Mutations in a nanobody designed against an Amycolatopsis SsgA family protein

The starting design was a 113-residue nanobody (VHH), modelled with all three CDR loops against a patch of strands and adjoining loops on its target, an SsgA family sporulation/cell division regulator from an unclassified Amycolatopsis. The structures and effects on binding described here were computed, not measured, and are best read as plausible estimates.

Target sequence: MTAHGAFVSFRGHEHHHTLGRRFECMGGCSIDLSYLASNPYIVELEVIRDGTYRRWEISRELLVEGMTEPAGLGMVHVCPTGGMPGRVSVIKRVALATHVELILPRRRLQELLDRSHDIVPAGAESDHYGWDAVFAALGGGC

Starting nanobody: QVQLVESGGGLVQPGRSLRLSCAASGYTLRYSILAWYRQAPGKQRELVASIWFDGYTEYADSVKGRFTISRDNGKNTVYLQMNSLKPEDTAVYYCNVEFEDYWGQGTQVTVSS

Computed backbone of the complex, before any changes:
């Protein structure tokens, strides 16, 4: 049975960092990870805290690489969390001199990634990219 | 085993320059966020400069315009060029891989007449 998407929800931690000192908005947060076959290169990460939410689109490959060693793409960095073997840090530069670190349970991230690979295997992303839908939308004027 | 080794510290007169180096072994720095911190006696450790894998840099206000952080991924090394040194820059300087919490042992910089 081929699913079109995967979803995992869990608790994580959010830290804010500002030049010259660590500036923390301390507290747990809810993190929702989702993956769709129609957007096969991307994992969507939604951070929910105190009734507000932020949505990040992160390369699936970056998350896979960052689970075991540092990886970076654009303004996003992923690495094993220092001093916390079962945790992974996802860091995004959000403003000049400010970046947000999300600390995620490795096991929960791995669960989403494993389910995503059951839907679209690693390296098969171009086979599932929605080019047909894009072409149909562009040419569907008759 | 990850090791970070700082070098290039020393005793210099005010207004002079030093270049610190930090070489990594057992760890590839290419996609890391790298930083220099310093700690003066009786003070808390403070961020001096950081550099992202895409070349974006940040500096503490007290060193802005005088210090330059750089990286050489081919040599697996991060540098801190310190110009126009002041007595207030006297400290042990540490290199750090941010978020993964790898630290060097430090190199002493002393700026004194």
């Amino acid at each position: 049975m081929t699913a079109h998407g995967a979803f995992v929800s869990f608790r994580g931690h959010e830290h804010h960092h500002t030049l010259g000192r660590r500036f923390e908005c301390m507290g747990g947060c809810s993190i929702d990870l989702s993956y769709l076959a129609s957007n096969p290169y991307i994992v969507e990460l939604e951070v929910i805290r105190d009734g507000t939410y932020r949505r990040w689109e992160i390369s699936r490959e970056l998350l896979v690489e960052g689970m075991t060693e540092p990886a970076g793409l654009g303004m996003v960095h992923v690495c094993p969390t220092g001093g916390m073997p079962g945790r992974v840090s996802v860091i995004k530069r959000v403003a000049l001199a400010t970046h947000v670190e999300l600390i995620l349970p490795r096991r929960r991230l791995q669960e989403l990634l494993d389910r995503s690979h059951d839907i679209v295997p690693a390296g098969a992303e171009s086979d599932h990219y929605g080019w047909d839908a894009v072409f149909a939308a562009l040419g569907g004027g008759c | 085993q990850v090791q970070l080794v700082e070098s290039g510290g020393g005793l210099v007169q005010p207004g002079r320059s030093l270049r610190l180096s930090c070489a990594a072994s057992g760890y590839t720095l290419r996609y890391s966020i790298l930083a220099w911190y310093r700690q003066a006696p009786g003070k808390q450790r403070e961020l001096v400069a950081s550099i992202w894998f895409d070349g974006y840099t940040e500096y503490a206000d007290s060193v802005k315009g005088r210090f330059t952080i750089s990286r050489d991924n081919g040599k697996n090394t991060v540098y801190l060029q310190m110009n126009s040194l002041k007595p207030e820059d006297t400290a042990v300087y540490y290199c750090n891989v941010e978020f993964e919490d790898y630290w060097g042992q430090g190199t002493q910089v002393t700026v004194s007449s």

Residues are numbered sequentially along each chain, not by an antibody scheme. In the binder's CDR1, Y27, Y31 and I33 lay against target P70, A71 and H77, respectively. In CDR2, W52, F53 and Y56 presented aromatic rings to the target, and D54 formed a salt bridge with target R93. In CDR3, F99 sat among target H17, I91, H99 and E101, its backbone hydrogen bonded to that of target G82. The binder's framework added L47, resting on target L19. Each candidate was made from the best design so far, called the parent, and compared with it.

Candidate 1 carried Y27F, T28I and Y59L. Binder Y27 had rested on target P70, T28 had no lasting contact, and Y59 only grazed target L19. The mutations were predicted to destabilize the complex greatly, and no reliable binding pose emerged. The sparse original contacts did not explain so large a loss.

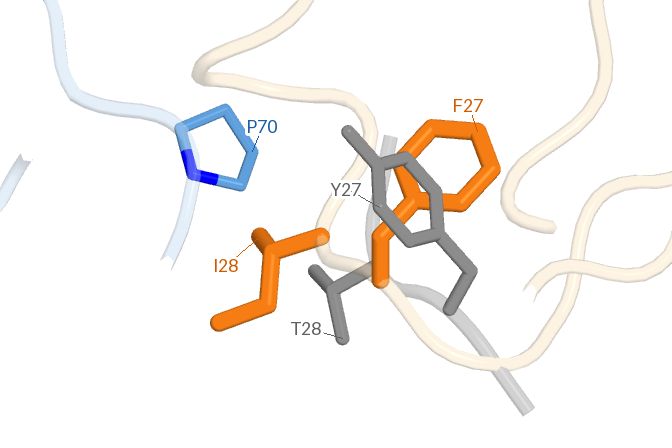
Y27F and T28I are laid onto the parent's pose near target P70, with old side chains in gray, new ones in orange and target residues in blue. Only one of the repeated predictions is pictured each time, with dashes for its possible hydrogen bonds; the text goes by what most predictions agree on, which may be fewer bonds.

Candidate 2 added a hydroxyl to each of two rings through F53Y and F99Y. Binder F53 had lain against target G72 and H77, and F99 among target H17, I91, H99 and E101. This pair was predicted to stabilize the complex, and it became the parent. Y53 kept its packing and added hydrogen bonds to the backbone of target G74 and V76, while Y99 stayed in its site and hydrogen bonded to target H99. Elsewhere, binder W52 gained contact with target H77, and binder E58 left target L19 for a hydrogen bond to target H99. The hydroxyls probably found polar partners at little cost to ring packing, though their separate shares were unknown.

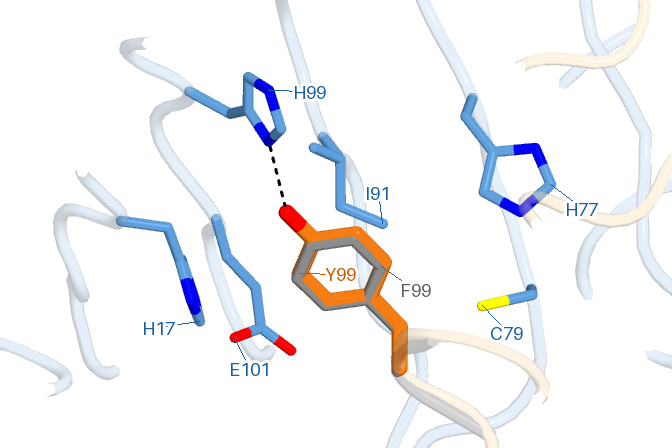
F99Y is shown with target H17, H77, C79, I91, H99 and E101.

Candidate 3 combined Y56D and Y99T. In the parent, Y56 leaned on target R93, and Y99 touched target H17, I91 and E101 while bonding to H99. A large destabilization was predicted, with no dependable pose. Threonine was probably too short to span the tyrosine's site, and aspartate, although opposite in charge to arginine, offered it no flat face to lie against.

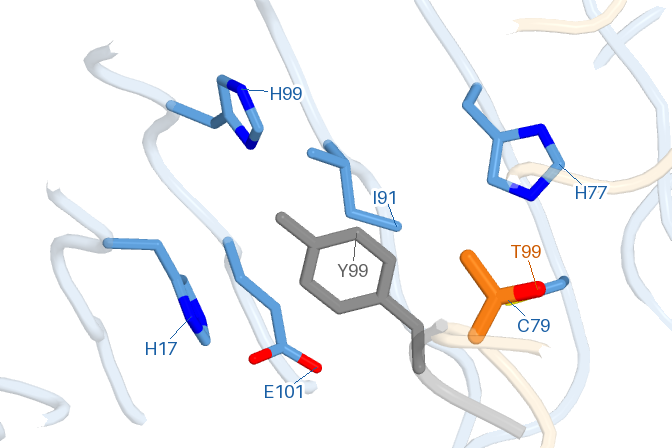
Y99T is laid onto the parent's pose among target H17, I91, H99 and E101.

Candidate 4 introduced E58Q and Y99R. Both original residues hydrogen bonded to target H99, and E58, in CDR2, also touched target A97. The complex was predicted to be much less stable, and the nanobody's placement became uncertain. Removing a negative charge and adding a positive one may have suited the area around target H99 poorly, or flexible arginine may have been unable to replace the ring.

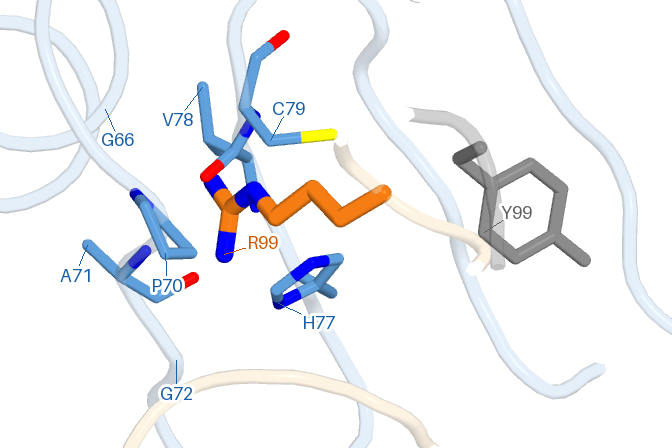
Y99R is laid onto the parent's pose, with target P70, A71, G72, H77 and C79.

Candidate 5 changed two CDR2 tyrosines with Y53R and Y56D. Y53 had covered target G72 and H77 and bonded to the nearby backbone, while Y56 lay on target R93. Together the mutations were predicted to destabilize the complex severely, leaving no trustworthy contacts to inspect. Two charged side chains were presumably poor substitutes for broad aromatic surfaces.

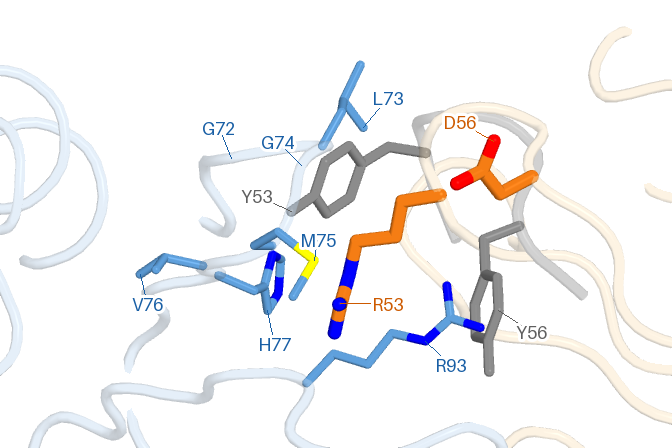
Y53R and Y56D are shown with target G72 through H77 and R93.

Candidate 6 exchanged aromatics through Y53W and Y99F. Besides packing, Y53 had hydrogen bonded to the backbone of target G74 and V76, and Y99 to target H99. The prediction was a strongly destabilized complex without a settled pose. Both hydroxyls were gone, but the starting design had found a pose without them, so the bulk of tryptophan against the target backbone may have added to the problem.

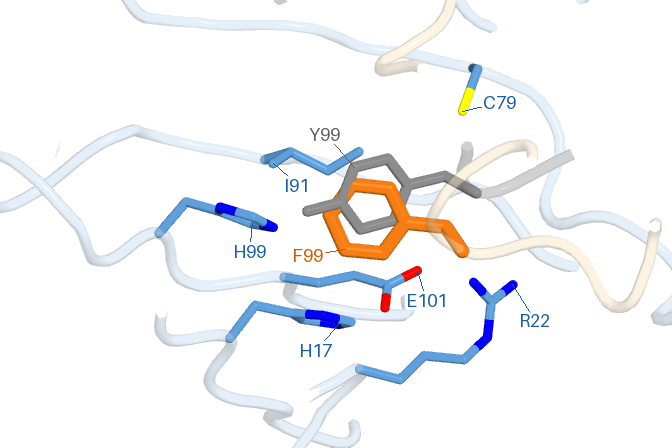
Y99F is shown with target H17, R22, C79, I91, H99 and E101.

Candidate 7 paired Y31D with W52I. Binder Y31 had touched target A71, and W52 had spanned target H77, R93 and H99. These mutations were predicted to destabilize the complex sharply, and the binder could not be placed reliably. Isoleucine probably lacked the reach to bridge three side chains, and aspartate may have been costly beside a nonpolar alanine.

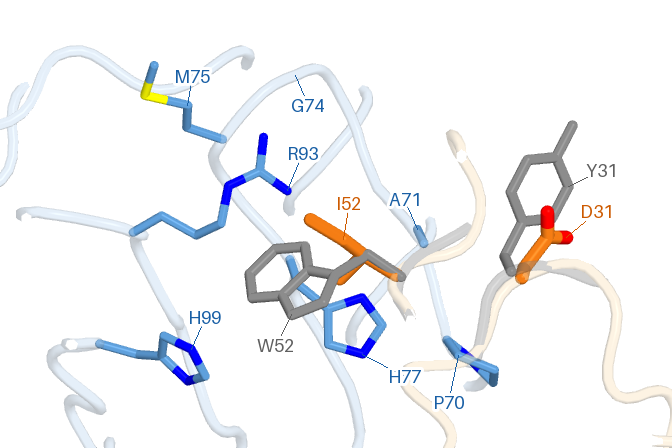
W52I and Y31D are laid onto the parent's pose near target A71, H77, R93 and H99.

Candidate 8 replaced two acidic residues through E58N and D101S. Binder E58 had contacted target A97 and H99, and binder D101, in CDR3, had sat against target G82. Predicted stability fell far below the parent's, with no clear pose. The shorter asparagine may have failed to reach target H99, although the loss of either charge could also have mattered.

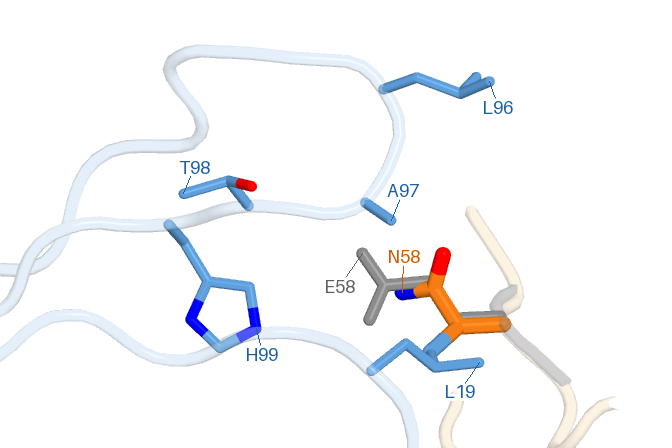
E58N is shown with target L19, L96, A97, T98 and H99.

Candidate 9 carried E58L and Y99T, at the two binder positions that hydrogen bonded to target H99. It was predicted to destabilize the complex greatly and gave no reliable arrangement. Leucine's side chain cannot hydrogen bond and threonine is far shorter than tyrosine, so the histidine probably lost both partners.

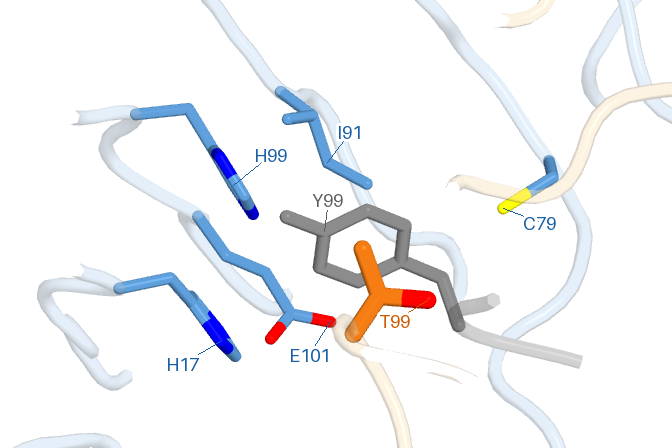
Y99T is shown with target H17, C79, I91, H99 and E101.

Candidate 10 combined Y31F and E100I. Binder Y31 had rested on target A71, and E100, in CDR3, on target P70 and C79. The pair was predicted to stabilize the complex and was carried forward. F31 still touched target A71, while I100 touched only P70. No added contact explained the gain, though removing a carboxylate from beside proline and cysteine may have helped.

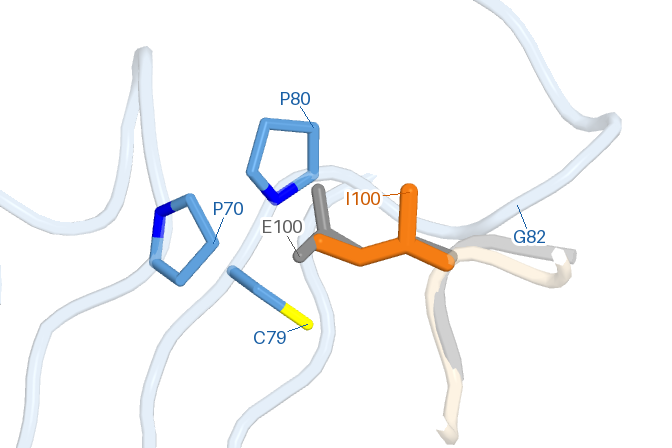
E100I is shown with target P70, C79, P80 and G82.

Candidate 11 introduced Y53H and Y56E. Y53 had packed and hydrogen bonded along the target stretch from G72 to H77, and Y56 had lain against target R93. A much less stable complex was predicted, its pose unresolved. Histidine probably could not reach the backbone groups that tyrosine did, and glutamate, like aspartate earlier, may have been no substitute for a ring beside R93.

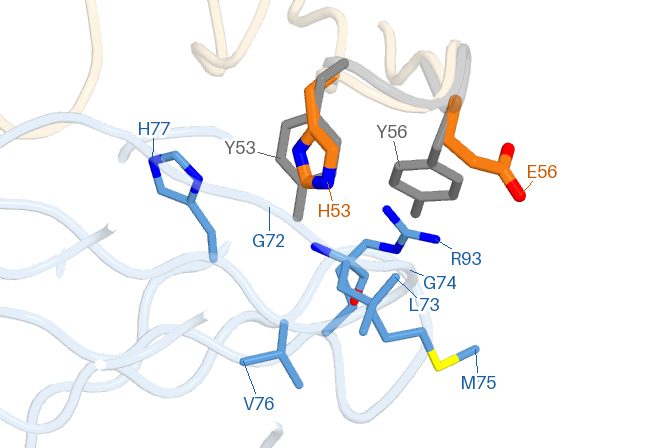
Y53H and Y56E are laid onto the parent's pose beside target G72 through H77 and R93.

Candidate 12 made the mutations D54Q and Y56F. Both original residues engaged target R93, D54 by a salt bridge and Y56 by packing. The change was predicted to destabilize the complex heavily, and no credible pose remained. Because phenylalanine preserved the ring, the lost salt bridge was the likelier cause, but the missing hydroxyl could not be ruled out.

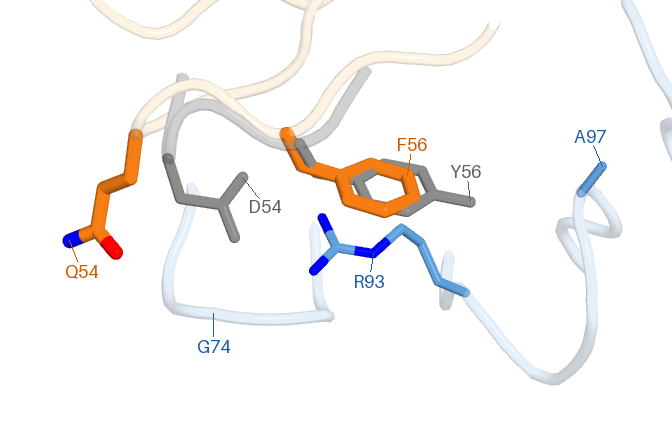
Y56F and D54Q are laid onto the parent's pose near target G74, R93 and A97.

Candidate 13 replaced three tyrosines with Y27L, Y59W and Y99I. Y27 had touched target P70, Y59 had brushed target L19, and Y99 had occupied the site around target I91 and H99. The set was predicted to destabilize the complex greatly, with no dependable placement. Losing the ring and hydroxyl at binder position 99 was a plausible cause, in line with the threonine and arginine variants, though none was tested alone.

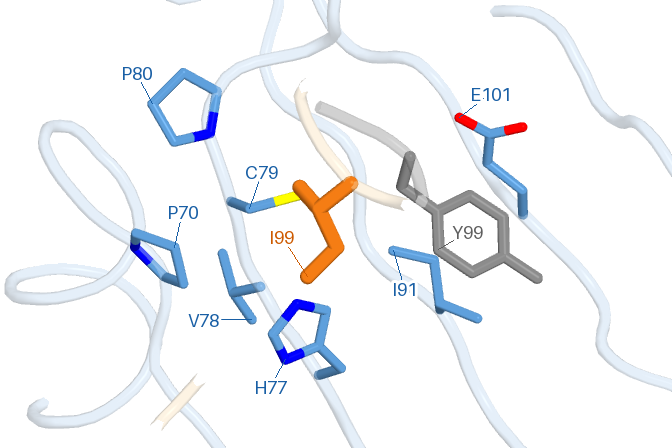
Y99I is laid onto the parent's pose, with target H77, C79, I91 and E101.

Candidate 14 carried Y27S, F31Y and I100R. Binder Y27 and I100 had both rested on target P70, and F31 on target A71. The three mutations were predicted to stabilize the complex, making this the new parent. S27 made no lasting contact, while the restored Y31 touched target A71 and formed a backbone hydrogen bond with target H77. R100 lay along target P70, C79 and P80 and hydrogen bonded to the P80 backbone, and binder Y53 gained contact with target L73. Arginine probably suited this spot because its long stem could pack while its tip reached a carbonyl, although its effect was not isolated.

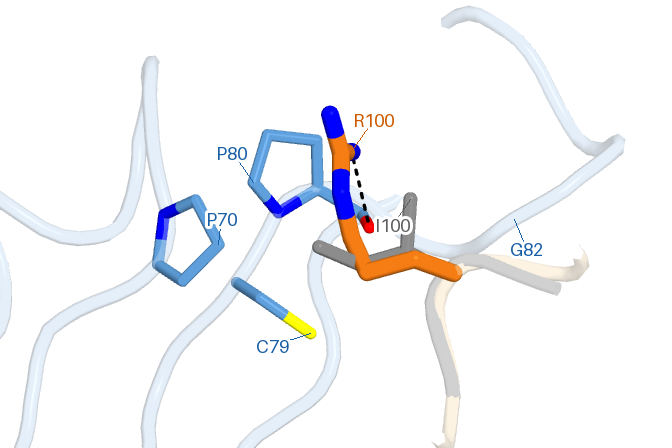
I100R is shown with target P70, C79, P80 and G82.

Candidate 15 changed neighbouring CDR2 residues with E58Y and Y59F. E58 had touched target A97 and hydrogen bonded to target H99, whereas Y59 hardly reached target L19. A large destabilization was predicted, and the pose was uncertain. A bulky ring at position 58 may have disrupted the link to H99, consistent with the losses in the other candidates that replaced this glutamate.

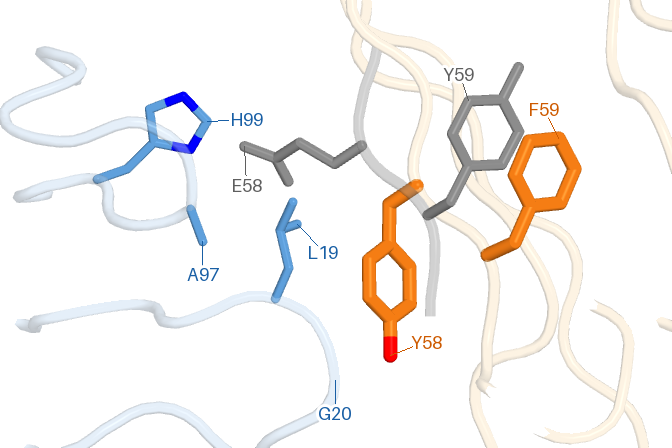
E58Y and Y59F are shown with target L19, G20, A97 and H99.

The best design overall was candidate 14, predicted to form a far more stable complex than the starting design, with a confidently modelled interface. Its net mutations were Y27S, F53Y, F99Y and E100R, position 31 having returned to tyrosine.

Final nanobody: QVQLVESGGGLVQPGRSLRLSCAASGSTLRYSILAWYRQAPGKQRELVASIWYDGYTEYADSVKGRFTISRDNGKNTVYLQMNSLKPEDTAVYYCNVEYRDYWGQGTQVTVSS

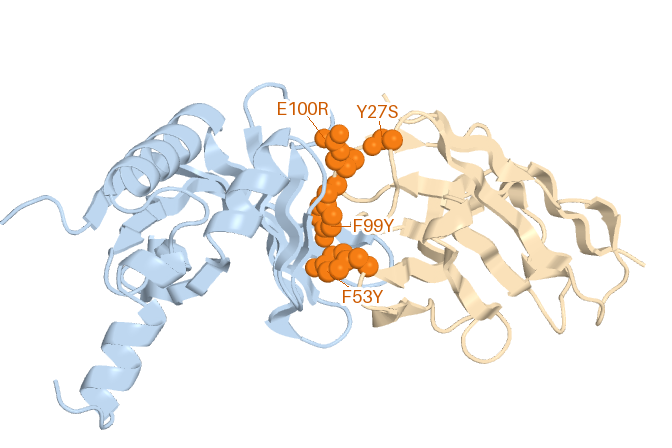
The whole final complex is shown with the target in pale blue, the binder in pale orange and the side chains that differ from the start as orange spheres.

Against this target, the predictions favored aromatic packing combined with well-placed hydrogen bonds. Tyrosine was preferred at binder position 53, facing the target backbone at G74 and V76, and at binder position 99, among target H17, I91, H99 and E101. The best design also kept W52 across target H77, R93 and H99, both D54 and Y56 at target R93, and E58 bonded to target H99, with binder Y31, I33, L47 and D101 completing the interface. Binder position 100 accepted varied side chains, with arginine reaching the target P80 backbone, and position 27 did not need a ring in the final context.

The predictions disfavored every candidate that put a nonaromatic residue at binder position 52, 56 or 99, replaced Y53 with arginine, tryptophan or histidine, or removed the acid at 54 or 58. Because mutations always came in groups, these preferences were inferred from combinations and were not established one position at a time.